# Antibody Fv variants against fluoroacetyl-CoA thioesterase

The target is a bacterial fluoroacetyl-CoA thioesterase: MEFNVREGMTAAMEIYVTENDTAIKLGSGNLRVLATPAMIALMENTSKSSVDLHLPFGYTTVGIDLNIKHIKASTVGMKIRCEAHLIKVEDKKLFFKVQAWDETGKIGEGNHTRYIVNSEEFMKKIQL

The starting Fv, with its heavy (HC) and light (LC) chains each numbered sequentially: VH: QVQLQESGPGLVKPSQTLSLTCSFSGFSLSTSDQIFGWIRQPSGKGLEWLAYIFPYGFPNYNPSLKSRLTISKDTSKNQVSLKITSVTAADTAVYFCARLQKSEILYWGQGTLVTVSS VL: DIQMTQSTSSLSASVGDRVTITCRASQRINKALAWYQQKPGKAVKLLIYYADKLLSGVPSRFSGSGSGTDYTLTISSLQQEDFATYFCQQTYSLPRTFGQGTKLEIK

Here is the predicted structure of the unmutated complex.
Amino acid sequence: MEFNVREGMTAAMEIYVTENDTAIKLGSGNLRVLATPAMIALMENTSKSSVDLHLPFGYTTVGIDLNIKHIKASTVGMKIRCEAHLIKVEDKKLFFKVQAWDETGKIGEGNHTRYIVNSEEFMKKIQL
Amino acid sequence: QVQLQESGPGLVKPSQTLSLTCSFSGFSLSTSDQIFGWIRQPSGKGLEWLAYIFPYGFPNYNPSLKSRLTISKDTSKNQVSLKITSVTAADTAVYFCARLQKSEILYWGQGTLVTVSS
Amino acid sequence: DIQMTQSTSSLSASVGDRVTITCRASQRINKALAWYQQKPGKAVKLLIYYADKLLSGVPSRFSGSGSGTDYTLTISSLQQEDFATYFCQQTYSLPRTFGQGTKLEIK
């Protein structure tokens, strides 16, 4: 199957940092600040969303690589904007540039790789 | 059962704002990772996409109408809404809400007629 | 924008007939094409996605085919419940665009 995902596809998302997004709540640290894994989850979701409308029914993407820097801490209640940009397509491999900002500036950036899979076939393969 | 139900004003005067609401049953917006949208069908014309809204509230608008459109999601009311500003007779149409499964529309509402008339 | 054309606006047929409905895109769309069924007073139903993939629960008498710019929906043996309007939609690019529809009427 040939997929209709193309370089230049993009998405942007905004969230507000909640208590459940904090390092202390998630167990990734001891401080009440936006957890690195929570920022990365937002980056993955934004990347997935940039291509979702261009995948046929039954297909999705799975994350396979992350190389992310978390540059600055954000407090509960701050607005986070995330942008994802599809910069390269190699067959089923999708390479994204991801960036995030809070109200004071950039808080994270890096690269993320996703792979196109058939959901049903993927789940069958791992359930054996 | 997944059900989508449009609610709208029926009649709107030119230059006013048209507000539409889609109410959902059979699933919860707060736990859904689905994309929702609005489509219209003007009398004697084909179907036209207006807007999508993604799980975190990220919108995408038809460029020809973007300056007049606002789509929003209210997870507490299990609703998606569309506003169209500065309406004219060209905005008279049947309006459908939709739930997508990736690139295809899996569920449609039954449609609600909106007439723009003096 | 990609224009979708269904050259036949209305088609008359009888129960048991084989029916073919066509759809043409203004550019190549790489099989990014869906078919929908619309009946008055009922919600629109997705039948076919990616030009030739049958959605689970849709009767096997429905099939899709085509590539490039030319696509078809076929009903192999028409049933009473199949009288409806059928729309194609390209899913290749934004904005999404639809064919004008083909109304399938009882003869």

Every structure and binding outcome here is a computed prediction, and nothing has been measured.

## Step 1: HC Y56R

HC Y56, in CDR-H2, lies against target M13, I15 and N45. What happens when arginine takes its place?

Predicted affinity rises, and the variant becomes the current lead. HC R56 keeps only the contact with target M13. Elsewhere, HC K102 reaches target L55 and LC Y50 leaves target P56. These shifts do not readily explain the gain.

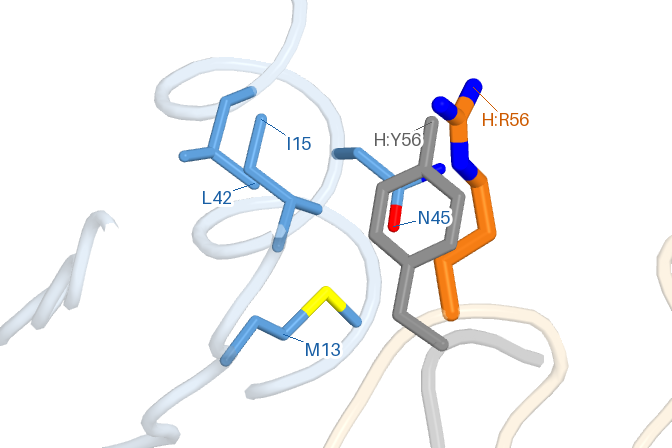
HC Y56R, with the old side chain in gray, the new one in orange, and target M13, I15, L42 and N45 in blue. Throughout, dashed lines are the polar contacts of just the one model drawn; the discussion ignores those that don't recur across predictions.

## Step 2: HC G57V

The neighboring HC G57 has no steady contact with the target. How does valine compare?

It brings a predicted gain and is carried forward. HC V57 nestles against target strand residues A11, A12 and M13 and helix residues T46 and S49, while HC F54 gives up target S49. The compact hydrophobic side chain probably fills a space that glycine leaves empty.

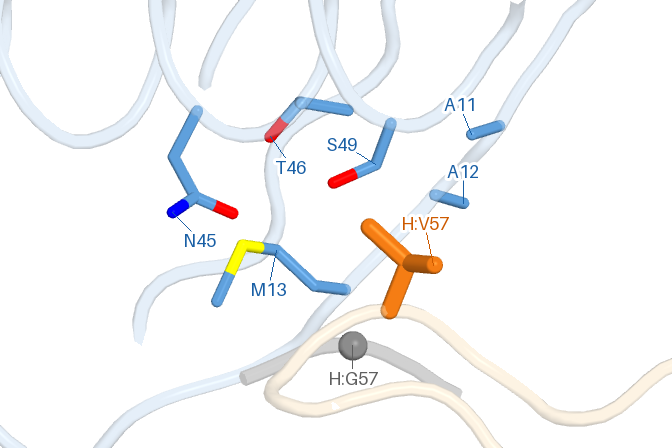
HC G57V among target A11, A12, M13, N45, T46 and S49.

## Step 3: HC V57D

What if aspartate replaces HC V57 between that target strand and helix?

The result is expected to be a much weaker binder, so valine stays. HC D57 holds no steady contact, and hydrogen bonds from HC F58 to target A12 and HC K102 to target Y59 disappear. Burying a charge in this largely nonpolar spot is likely too costly.

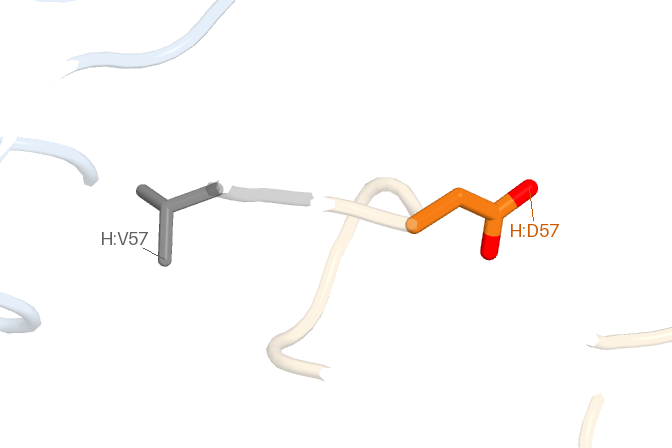
HC V57D, with the old binder laid onto the new pose and no target residue near enough to draw.

## Step 4: HC I35R

HC I35, in CDR-H1, rests on target L53. What does arginine do here?

Predicted affinity falls sharply, and isoleucine is kept. HC R35 trades target L53 for a salt bridge with target D52, but also sits near the positive target K48. Although new contacts form elsewhere, HC V57 loses target A11, A12 and T46. Repulsion and poorer hydrophobic packing seem to outweigh the bridge.

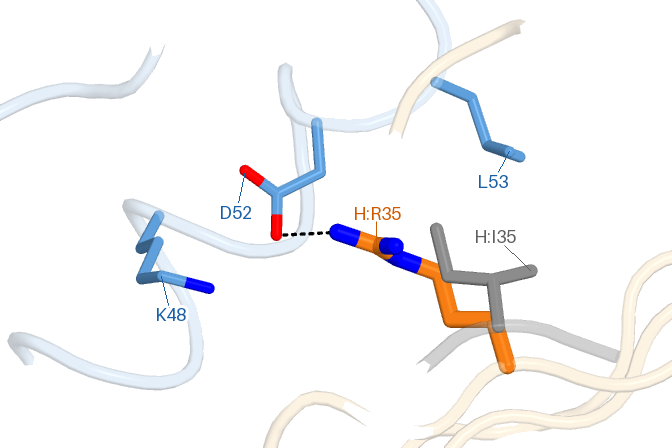
HC I35R beside target K48, D52 and L53.

## Step 5: HC E104R

HC E104, in CDR-H3, hydrogen-bonds to the backbone of target F57. What follows from reversing its charge?

A large predicted loss follows, and the current lead stands. The variant cannot be placed reliably on the target, so its contacts are unknown. Glutamate can accept a hydrogen bond from a backbone amide, a job the longer, positive arginine side chain presumably cannot take over.

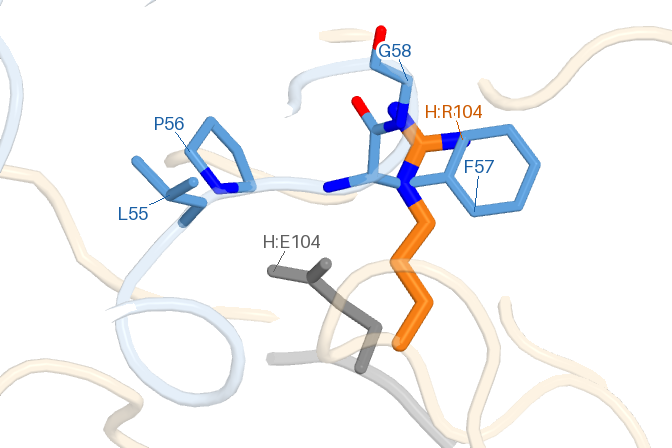
HC E104R laid onto the earlier design's pose, near target L55, P56, F57 and G58.

## Step 6: LC S93D

LC S93, in CDR-L3, only grazes target R6. How does the design fare with aspartate?

It is expected to be a stronger binder and becomes the current lead. LC D93 forms a salt bridge with target R6, though LC L94 slips away from target L53. Turning a marginal contact into a charge pair probably accounts for the gain.

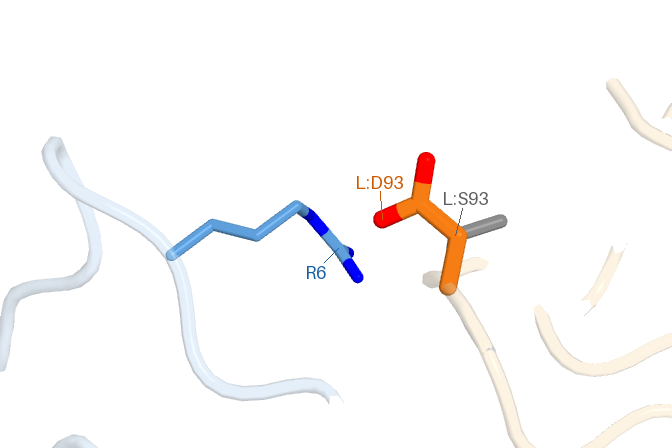
LC S93D next to target R6.

## Step 7: HC R56Y

HC R56 touches target M13. With HC V57 and LC D93 now in place, what does a return to tyrosine bring?

It brings a large predicted loss, so arginine remains. HC Y56 meets target N45 as well as M13, which leaves the loss unexplained by contacts. The preference does agree with step 1.

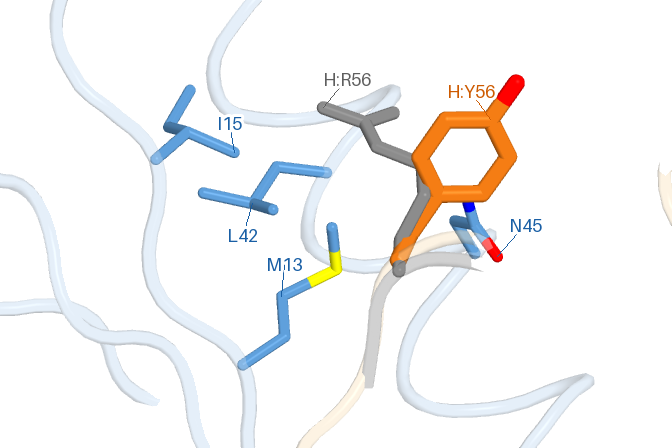
HC R56Y with target M13, I15, L42 and N45.

## Step 8: HC R56H

And if histidine, a smaller ring, replaces HC R56 against target M13?

Predicted affinity falls, and arginine is again retained. HC H56 touches target M13 and N45 and hydrogen-bonds to the latter, while LC L94 regains target L53. Both rings make more contacts than arginine yet fare worse, so its flexibility or charge may matter in a way the contacts do not show.

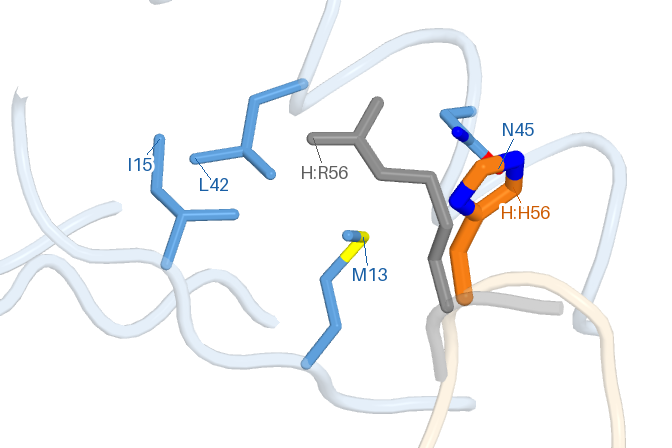
HC R56H with target M13, I15, L42 and N45.

## Step 9: HC L100K

HC L100, in CDR-H3, just brushes target L53. What is the effect of lysine?

The variant is expected to be a weaker binder and is set aside. HC K100 makes fuller contact with target L53, but HC L106 loses target F57. A charge beside a hydrophobic target residue may cost more than the added packing returns.

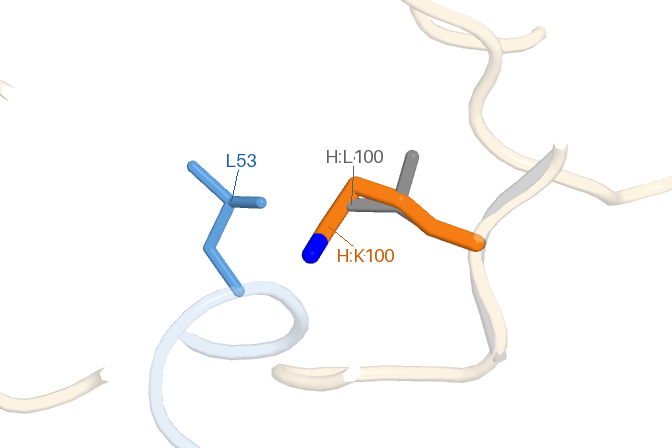
HC L100K beside target L53.

## Step 10: HC S103Y

HC S103, in CDR-H3, hydrogen-bonds to the backbone of target L55 through both its main chain and its hydroxyl. What happens with tyrosine?

Predicted affinity falls steeply, so serine stays. No trustworthy bound arrangement emerges. The ring is probably too bulky for such a close approach between backbones, and its hydroxyl would lie too far out to stand in for serine's.

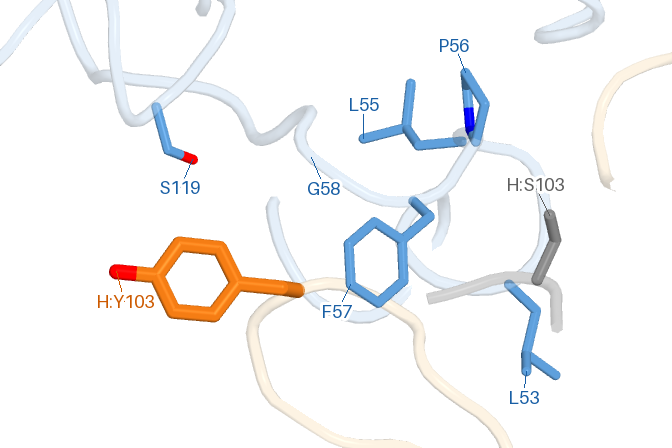
HC S103Y laid onto the earlier design's pose, near target L53, L55, P56, F57, G58 and S119.

## Step 11: LC N30T

LC N30, in CDR-L1, leans on target E2 and hydrogen-bonds to target N4. How does threonine compare?

Predicted affinity is about the same, and the current lead keeps asparagine. LC T30 skims target E2 and lacks the hydrogen bond, while LC Y50 picks up target P56. Either the bond contributes little or the new contact offsets its loss.

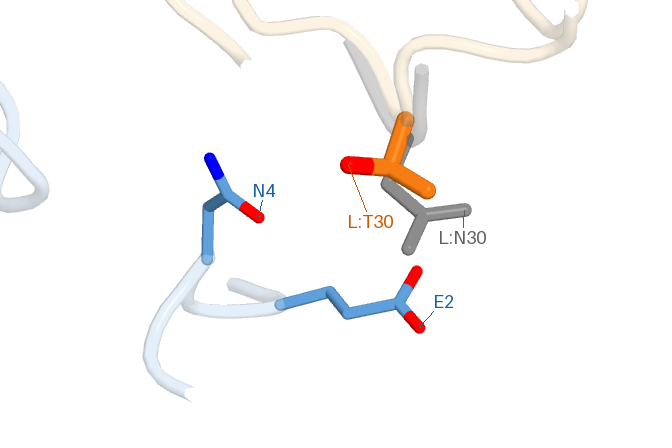
LC N30T near target E2 and N4.

## Step 12: LC Y50V

LC Y50, in CDR-L2, contacts target M1 and hydrogen-bonds to the backbone of target E2. What comes of a valine replacement?

Expected binding is essentially unchanged, and the replacement is not adopted. LC V50 touches target M1 and P56 without the hydrogen bond. LC L94 regains target L53, while HC K102 and HC L106 lose packing against target T60 and F57, respectively. The aromatic ring appears dispensable.

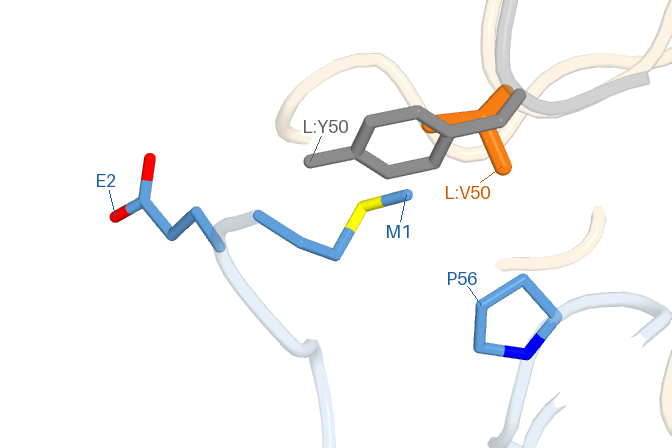
LC Y50V near target M1, E2 and P56.

## Step 13: HC F58M

HC F58, in CDR-H2, shares a backbone hydrogen bond with target A12 and lies along target A12, M13 and E14. What does methionine do in its place?

It gives a predicted loss, so phenylalanine is kept. HC M58 preserves the backbone bond and the contacts with target A12 and E14, but misses target M13. A broad, rigid ring probably covers this strand better than a flexible chain.

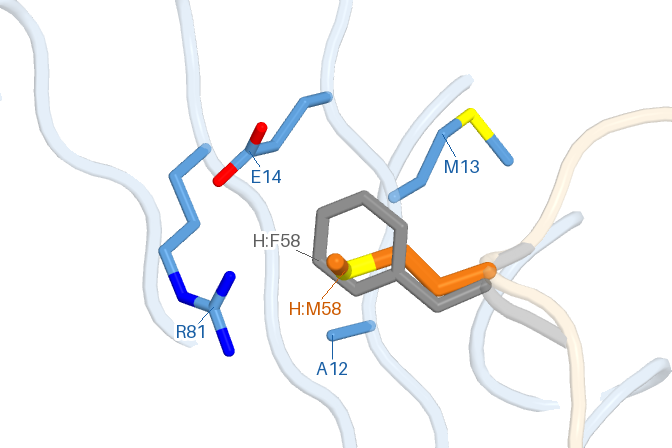
HC F58M with target A12, M13, E14 and R81.

## Step 14: HC K102E

HC K102, in CDR-H3, forms a salt bridge with target D52, hydrogen-bonds to target T60 and the target Y59 backbone, and touches target L55 and P56. It also lies near the like-charged target K48. What if it becomes glutamate?

The variant is expected to be a far weaker binder, and lysine stays. Its position on the target is too uncertain to read contacts from. Glutamate would likely repel target D52 and cannot donate lysine's hydrogen bonds, and any attraction to target K48 apparently fails to compensate.

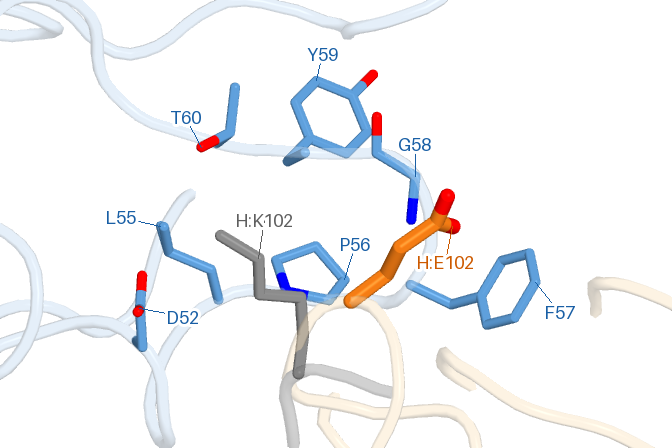
HC K102E laid onto the earlier design's pose, near target D52, L55, P56, Y59 and T60.

## Step 15: LC I29M

LC I29, in CDR-L1, has only a glancing contact with target N4. How does methionine fare?

Predicted affinity holds roughly level, and the current lead is unchanged. LC M29 has no steady contact with the target, suggesting that this position contributes little directly.

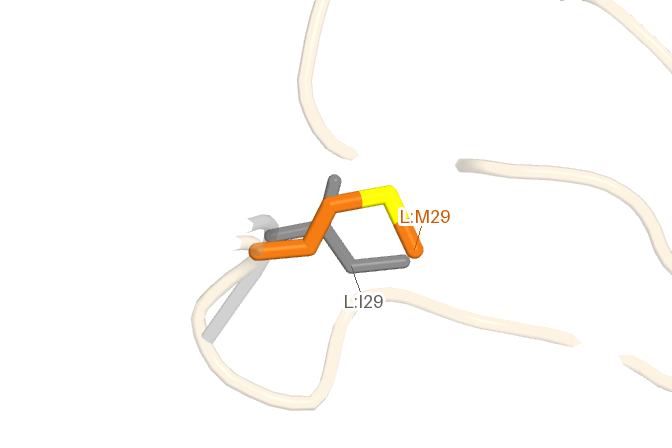
LC I29M, with no target residue near enough to draw.

## The resulting design

The best design overall is the one from step 6, carrying HC Y56R/G57V and LC S93D. It is expected to be a much stronger binder than the start, and its interface is predicted with confidence.

Its sequence: VH: QVQLQESGPGLVKPSQTLSLTCSFSGFSLSTSDQIFGWIRQPSGKGLEWLAYIFPRVFPNYNPSLKSRLTISKDTSKNQVSLKITSVTAADTAVYFCARLQKSEILYWGQGTLVTVSS VL: DIQMTQSTSSLSASVGDRVTITCRASQRINKALAWYQQKPGKAVKLLIYYADKLLSGVPSRFSGSGSGTDYTLTISSLQQEDFATYFCQQTYDLPRTFGQGTKLEIK

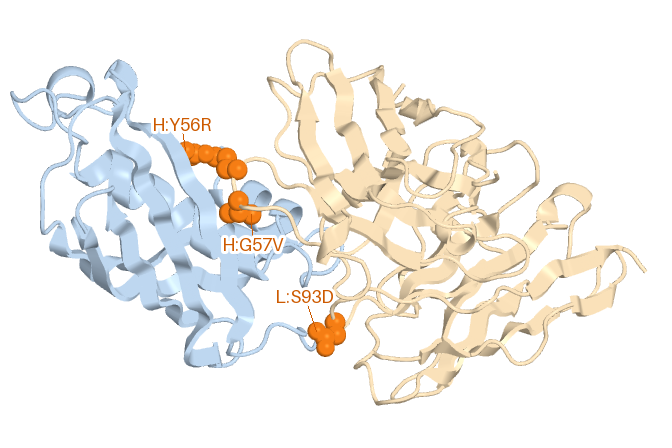
The whole final complex, with the target in pale blue, the binder in pale orange and the side chains that differ from the start as orange spheres.

## What does this target want from a binder?

The predictions favor a CDR-H3 that matches the polar groups of the target from D52 to T60. That means a positive HC K102 for target D52, a small HC S103 against the target L55 backbone, and a hydrogen-bond acceptor, HC E104, for the target F57 backbone.

Hydrophobic contacts surround this core. HC I35, Y52 and F54 gather around target L53, while HC L106, LC Y49 and LC L55 meet target F57, although of these binder positions only HC I35 is varied here. In CDR-H2, the predictions favor a compact nonpolar valine at HC 57, an aromatic ring at HC 58, and arginine over tyrosine or histidine at HC 56. On the light chain they favor an acidic LC 93 opposite target R6, while LC 29, 30 and 50 tolerate the replacements tried.

They disfavor charges at the nonpolar positions HC 35, 57 and 100, charge reversal at HC 102 or 104, and bulk at HC 103. An added salt bridge or hydrogen bond does not by itself ensure a predicted gain, as HC I35R and HC R56H show.